The target is an HtaA domain-containing protein from Microbacterium, or possibly one domain of it. Its binding site is built mostly from loops, with help from helix and strand residues, and the binder is a 63-residue miniprotein.

Target sequence: MNPPRFDARADLGFAWSVKDSFLQYIRSMPDGSIRWGEGASVTRDGQFYFPLTSVSRTPAGLDLQFGGEVRFIAHRGLLAVTLGSPLIRVTRDTAILINGIDGARDELCQIDLPAQTHDDDVLMWLDAPANLTAAGSEMFAGTYAVNEVMAPVTIRIPLGQDAPVPAGTTTLADV

Starting binder: MKKKKMSLEEAIEVLLEMKKNGYKGLSKIIAFIIKNDGTGLEVFIEDNKIIFRTEDGEELIVD

Here is the predicted structure of the unmutated complex.
């Protein structure tokens, strides 16, 4: 009873195409399949879009919970990758993208957050660089090495909503 | 001269059977295939081993 309330908006979430070479490989296979659901969608530019479901404060910053699921399958399941219920844990000017499929907490990418921008009531990090972690490399069956450059991440969250943080934060309110 | 070229699809069928029989090491093989897609990757069988070879002469031998 009484979960945190958050007004859902289609323009709040994060966009990520994972890795262009990976998508090209899957699409080139006769049995290649990319499916999305559970609220995930695809942007006009071909990025997967995961809707924001909650923002919560942590001692070190913010936890950004998203919905949605994307599945990549080829070679009759010998290649099977699923990203679902992603969590982005923000600490100052960095973040970690976490795969939450089936309740997991696998760290996929380290994200270097650029300077924040905003448009009206939306705070954004645009095209943030993302680099693969060891657990992320294992998720891709070792196709990409640890620290491999992945597609950039774009994050859109409410400006000032659930954003109060302890002293030393990097929020817009700290200017 | 003992080399027999095979398609990627034929190699995948063999790998699927190996997985069914408990082979460990498929992730390395799949990673090699994906990483070298579009670079002239050839697959052949020699002495009952599947060999993946790039244009640059790198080989991954499946035994």
């Amino acid at each position: 009873m009484n979960p945190p309330r958050f007004d859902a908006r289609a323009d709040l979430g994060f966009a990520w195409s994972v890795k262009d070479s990976f998508l090209q490989y899957i699409r080139s296979m006769p049995d290649g399949s990319i499916r999305w659901g559970e609220g995930a969608s695809v942007t006009r530019d071909g990025q997967f879009y995961f809707p924001l479901t909650s923002v919560s404060r942590t001692p070190a910053g913010l936890d950004l919970q998203f919905g949605g699921e994307v599945r990549f399958i080829a070679h009759r399941g010998l290649l099977a990758v699923t990203l679902g219920s992603p969590l982005i844990r923000v600490t100052r000017d960095t973040a970690i993208l976490i795969n939450g499929i089936d309740g997991a907490r696998d760290e996929l990418c380290q994200i270097d957050l650029p300077a924040q921008t905003h448009d009206d009531d939306v705070l954004m990090w645009l095209d943030a660089p993302a680099n693969l972690t060891a657990a992320g490399s294992e998720m891709f069956a070792g196709t990409y090495a640890v620290n491999e450059v992945m597609a950039p991440v774009t994050i859109r969250i409410p400006l000032g909503q659930d954003a109060p943080v302890p002293a030393g934060t990097t929020t817009l309110a700290d200017v | 001269m003992k080399k027999k070229k095979m398609s990627l699809e034929e190699a995948i069928e063999v790998l699927l059977e190996m997985k069914k029989n408990g082979y460990k090491g498929l992730s390395k093989i799949i990673a090699f295939i994906i990483k070298n897609d579009g670079t002239g990757l050839e697959v052949f069988i020699e002495d009952n081993k599947i060999i993946f070879r790039t244009e640059d002469g790198e080989e991954l031998i499946v035994d």

Each effect described here comes from rating a modelled interface, so both structures and outcomes are computed, not measured.

At the start, the binder's first helix sets Ile12 against target His75 and Leu78, Leu16 against Arg76 and Leu78, and Lys19 against Leu78, while Glu13 forms a salt bridge with Arg76. From the second helix, Ile30 meets target Leu78 and Leu79, Ala31 meets Thr143, and Ile34 lies among Tyr25, Leu79 and Thr143. Binder Ile33 and Asp37 also rest on target Tyr25. Each variant is made from, and compared with, the best design so far, called the reference.

Lys35→Met, in the second helix, is predicted to bind more weakly. The lysine only grazes target Thr143, and the variant cannot be placed reliably. Methionine is similarly long but lacks a polar tip, which may matter beside this loop.

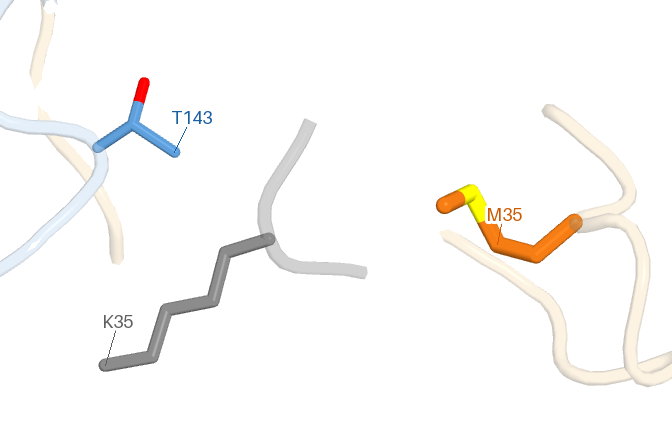
Lys35→Met overlaid on the reference pose near target Thr143, with the old side chain gray, the new one orange and the target blue. The close-ups each come from a single predicted structure, whose polar contacts are dashed; the discussion ignores those that don't recur across predictions.

Leu16→Thr/Ala31→Trp comes out behind in the prediction. Threonine offers less nonpolar surface to target Arg76 and Leu78, and tryptophan may be too large for alanine's place against Thr143. With no dependable pose, either could be responsible.

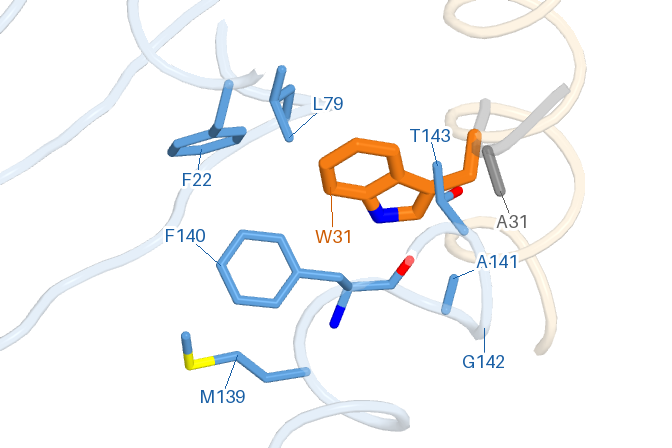
Ala31→Trp with target Phe22, Leu79 and the stretch from Met139 to Thr143.

Lys35→Gln improves predicted binding and becomes the reference. Where lysine only brushed target Thr143, glutamine makes a hydrogen bond to that residue's backbone. Methionine also removed the charge, so the gain probably comes from the amide finding a partner in the loop.

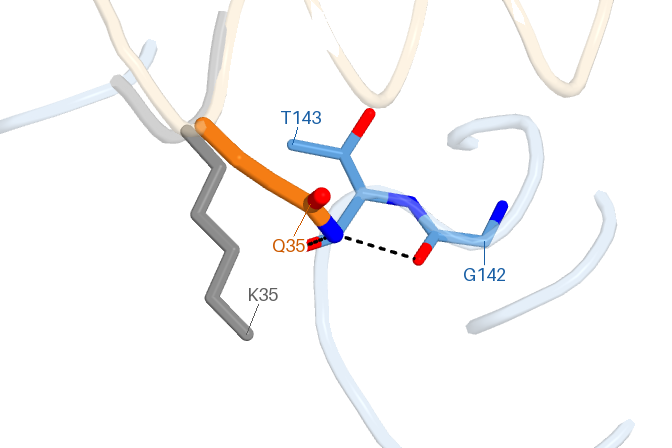
Lys35→Gln beside target Gly142 and Thr143.

With Ile30→Val, the modelled interaction gets much weaker. The isoleucine, in the second helix, lies against target Leu78 and Leu79. Valine is just one carbon smaller, yet no convincing complex emerges, suggesting that these leucines need the longer side chain's reach.

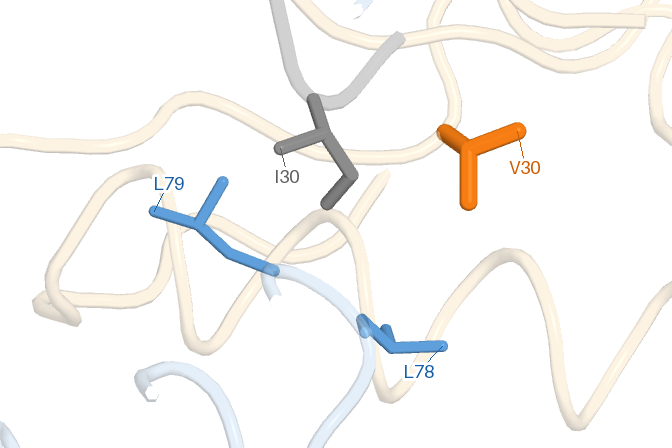
Ile30→Val overlaid on the reference pose, with target Leu78 and Leu79.

Leu16→Trp/Ile30→Phe is disfavored by the calculation. Both original residues touch target Leu78, one from each helix. Two aromatic side chains may crowd that shared spot, although the variant's pose is uncertain and their effects cannot be separated.

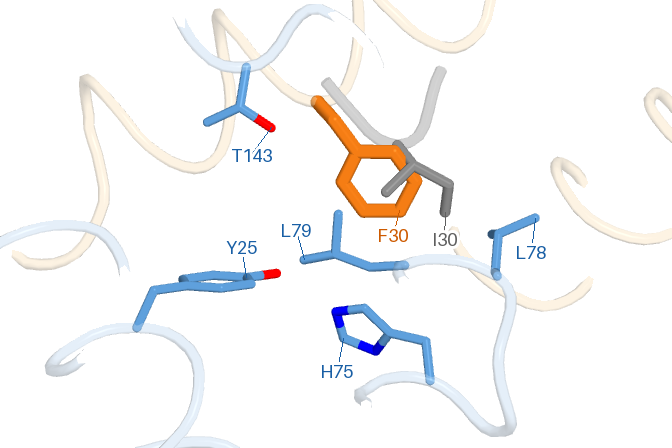
Ile30→Phe among target Tyr25, His75, Leu78, Leu79 and Thr143.

Glu42→Lys leaves predicted binding about the same and is not kept. Neither side chain holds a steady contact with the target from this position in the binder's first strand, which probably explains why reversing the charge matters so little.

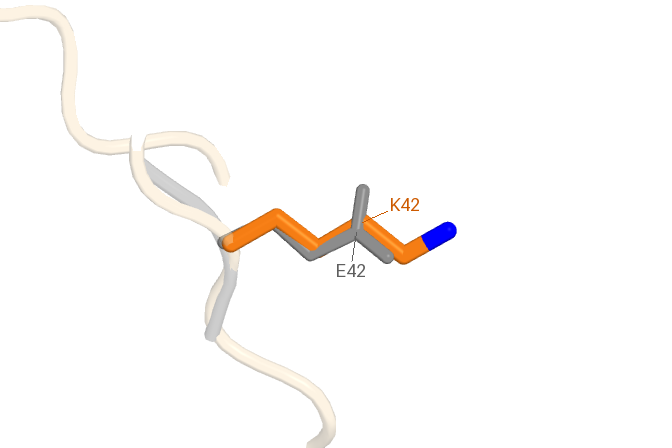
Glu42→Lys, with no target residue near enough to draw.

Ile12→Asn/Ile34→His falls far behind in the prediction. Binder Ile12 had covered target His75 and Leu78, and Ile34 had nestled among Tyr25, Leu79 and Thr143. Polar replacements plausibly spoil hydrophobic packing on one or both helices, but there is no trustworthy pose to inspect.

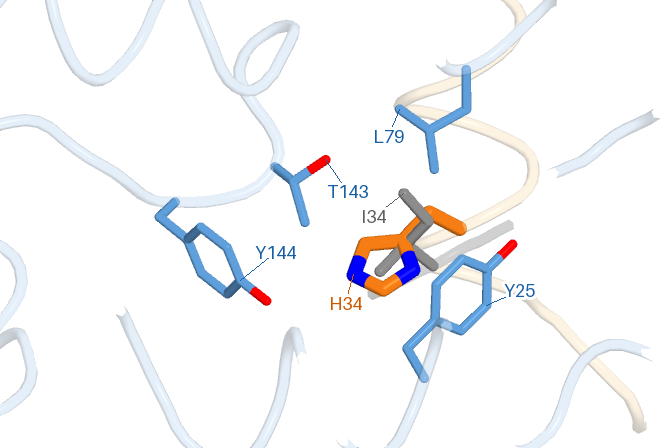
Ile34→His with target Tyr25, Leu79, Thr143 and Tyr144.

Ser27→Asn is predicted to bind more tightly and is carried forward. Both residues sit against target Ala141 from early in the second helix. The larger amide may fit this loop better, but the unchanged contact does not explain the gain.

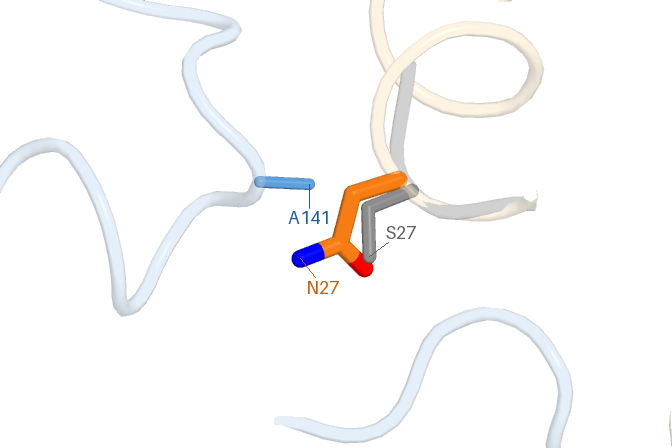
Ser27→Asn next to target Ala141.

Leu26→Phe/Ile33→Val sharply reduces predicted binding, leaving no reliable pose. In the reference, these second-helix residues make only glancing contacts, Leu26 with target Leu78 and Ile33 with Tyr25 and His75. Such light contacts hardly account for the loss, so altered packing within the binder may contribute.

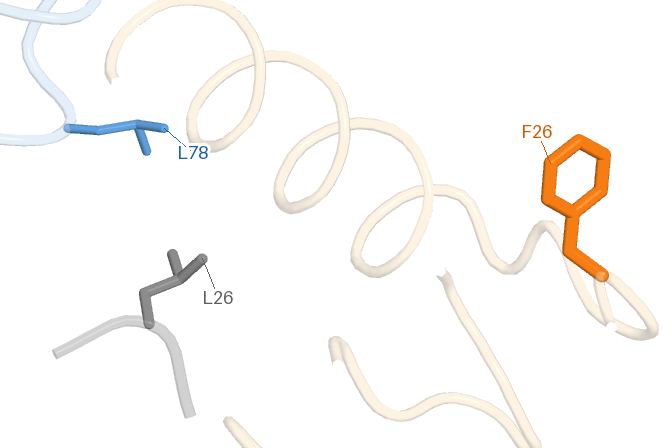
Leu26→Phe overlaid on the reference pose, beside target Leu78.

Leu26→Ile comes out ahead in the prediction and joins the reference. Isoleucine settles against target Leu78, which leucine had scarcely reached, and binder Ile12 gains a contact with Arg76. The two side chains are the same size, so the benefit seems to lie in where they branch.

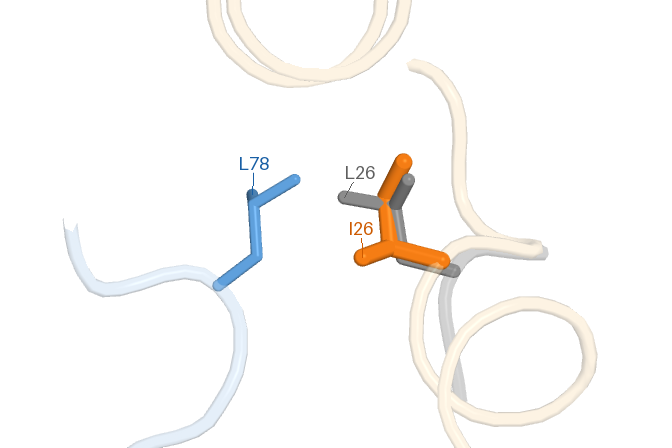
Leu26→Ile beside target Leu78.

Ala31→Ser makes little difference to predicted binding, and alanine stays. Packing against target Thr143 gives way to a hydrogen bond with the backbone of Gly142. The new bond may only repay the cost of taking a hydroxyl out of water.

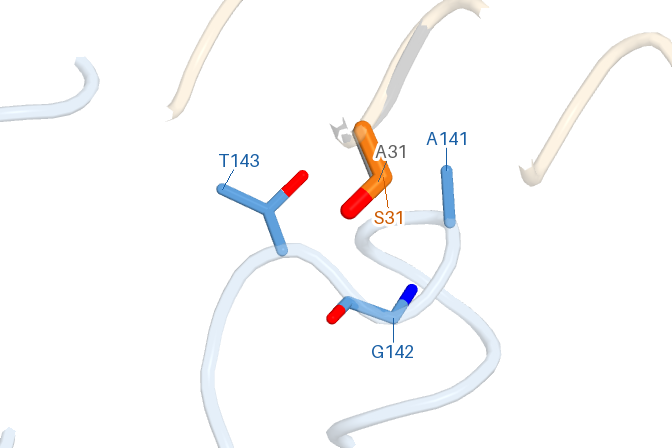
Ala31→Ser alongside target Ala141, Gly142 and Thr143.

Ile34→Thr is strongly disfavored by the calculation, which finds no secure placement. Threonine keeps isoleucine's branching but is shorter and polar, probably a poor match for the nonpolar surface offered by target Tyr25, Leu79 and the methyl group of Thr143.

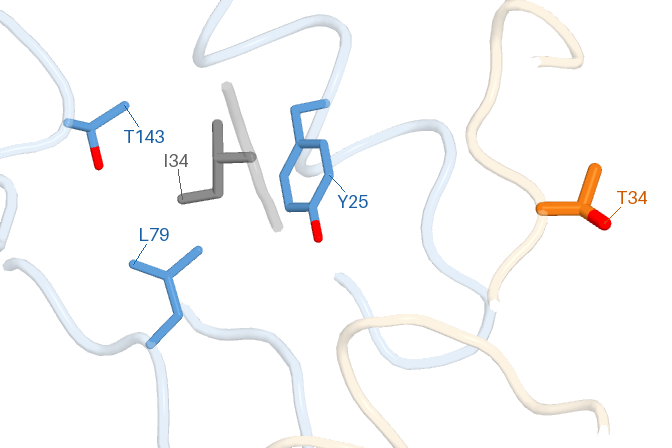
Ile34→Thr overlaid on the reference pose, with target Tyr25, Leu79 and Thr143.

Ala31→Ile is predicted to bind far more weakly. Alanine's single methyl already reaches target Thr143, and the variant has no settled pose. Since serine is tolerated, the likely problem is bulk where the second helix approaches the target loop.

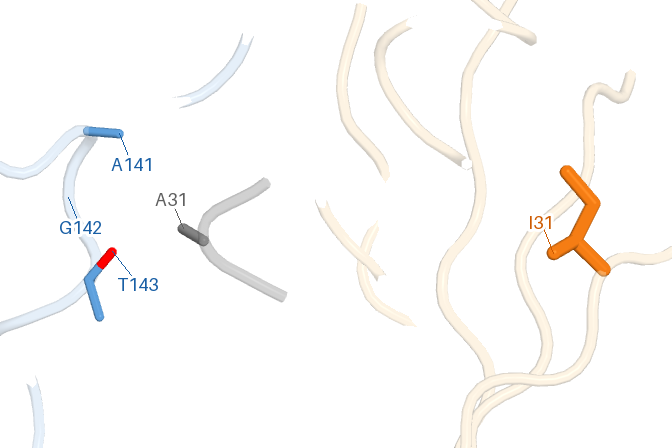
Ala31→Ile overlaid on the reference pose, with target Ala141, Gly142 and Thr143.

Leu8→Phe/Thr39→Glu finishes roughly level in the prediction and is not adopted. In the first helix, Phe8 lies against target His75, which leucine only skimmed. Glu39 reaches target Pro30 from a loop position that had no steady contact, and binder Ile30 picks up Ala141. Perhaps offsetting this, binder Ile12 loses Arg76 and Leu78, and Asp37 loses its packing against Tyr25.

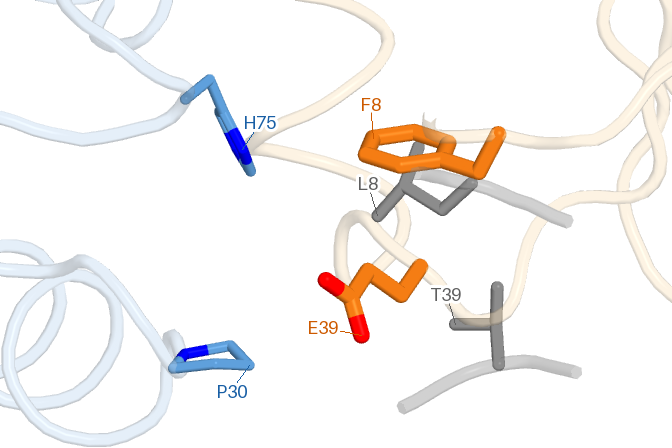
Leu8→Phe/Thr39→Glu with target Pro30 and His75.

With Leu16→Gln/Ile34→Leu, predicted binding drops steeply and the pose becomes uncertain. Glutamine brings a polar group to leucine's place against target Arg76 and Leu78, while Leu34 changes the shape presented to Tyr25, Leu79 and Thr143. Either or both could cause the loss.

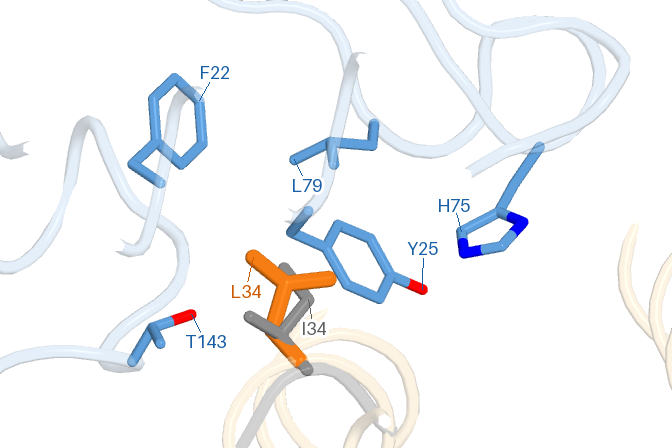
Ile34→Leu among target Phe22, Tyr25, His75, Leu79 and Thr143.

Leu8→Phe alone strengthens the modelled interaction and becomes the reference. The ring again meets target His75, plausibly giving it a broader, flatter partner. Binder Glu13 adds packing against Arg76, and Ile30 trades Leu79 for Ala141, while Ile12 loses Arg76 and Leu78. Thr39→Glu therefore appears to have cancelled this benefit in the earlier pair, despite adding a contact.

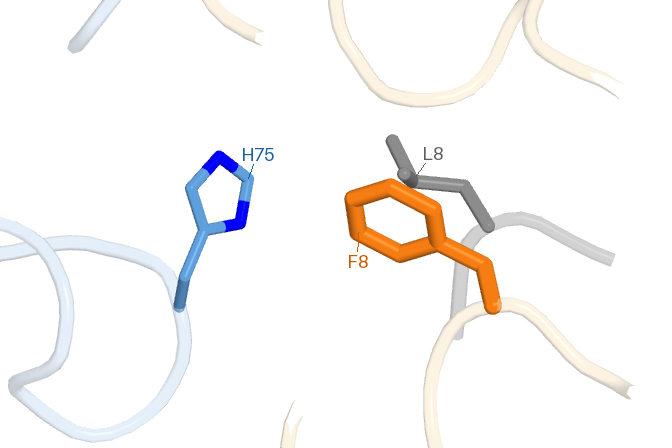
Leu8→Phe beside target His75.

Gln35→Thr comes out far behind in the calculation, without a dependable pose. Threonine is polar but probably too short to reproduce glutamine's hydrogen bond to the backbone of target Thr143. It is also generally less comfortable in a helix.

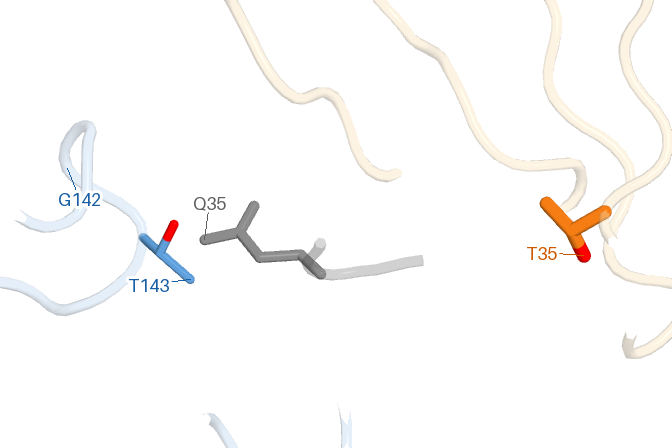
Gln35→Thr overlaid on the reference pose, with target Gly142 and Thr143.

Ile29→Val/Asp37→Asn is favored by the calculation, and both substitutions are kept. Position 29, in the second helix, has no lasting target contact in either form, and loop residue 37 only grazes target Tyr25 and Met29 before and after. Removing a charge or adjusting the binder's own packing might help, but the contacts do not settle it.

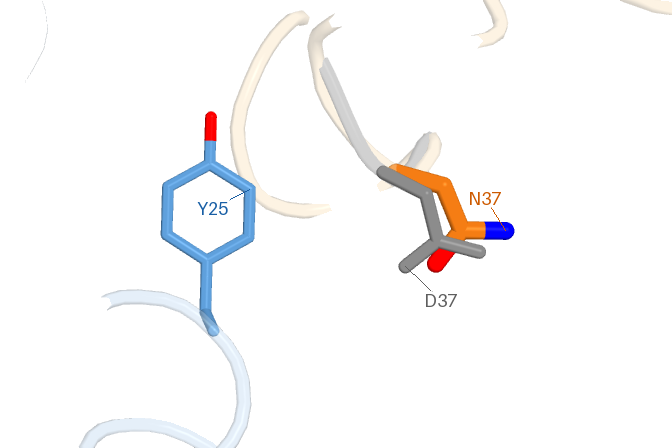
Asp37→Asn near target Tyr25.

Ile26→Leu/Ile30→Lys makes the modelled interaction much weaker, with no reliable placement. The first substitution undoes an earlier gain against target Leu78. The second puts a charge where isoleucine met Leu78 and Ala141, which is probably costly, though it is not tested alone.

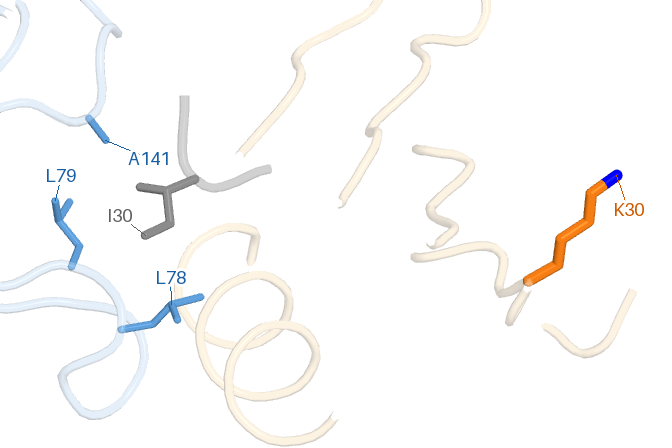
Ile30→Lys overlaid on the reference pose, with target Leu78, Leu79 and Ala141.

The best design overall carries Leu8→Phe/Leu26→Ile/Ser27→Asn/Ile29→Val/Lys35→Gln/Asp37→Asn. It is predicted to bind far more tightly than the starting binder, and its interface is modelled with confidence.

Final binder: MKKKKMSFEEAIEVLLEMKKNGYKGINKVIAFIIQNNGTGLEVFIEDNKIIFRTEDGEELIVD

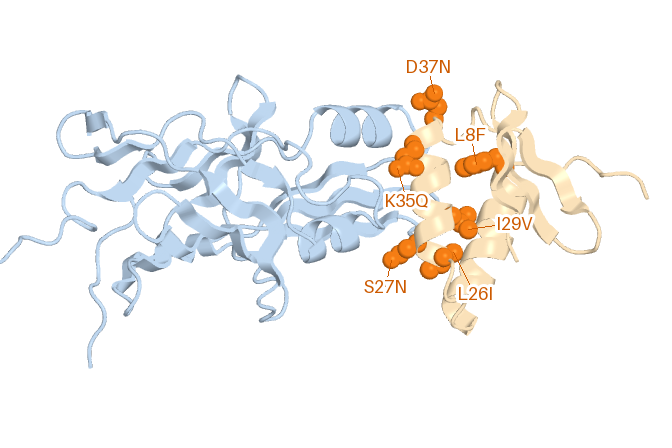
The final complex, with the target pale blue, the binder pale orange and side chains that differ from the start as orange spheres.

For this target, the predictions favor a closely fitted aliphatic center. Binder Leu15, Leu16, Ile26 and Ile30 gather around target Leu78, while Ile34 spans Tyr25, Leu79 and Thr143. Isoleucine is the preferred residue among those tried at binder positions 26, 30 and 34.

On one flank, the modelled interface pairs target His75 with an aromatic ring at binder position 8 and with Ile12, and retains the salt bridge from Glu13 to target Arg76. On the other, the target loop from Ala141 to Thr143 is best served by asparagine at binder position 27, a small residue such as alanine or serine at 31, and glutamine at 35, long enough to hydrogen-bond to the backbone.

The calculations argue against shortening binder Ile30, making position 34 smaller and polar, adding bulk at 31, or giving up the amide at 35. Polar residues at 12, 16 or 30 and aromatic rings around target Leu78 also look unfavorable, although that evidence comes only from paired substitutions.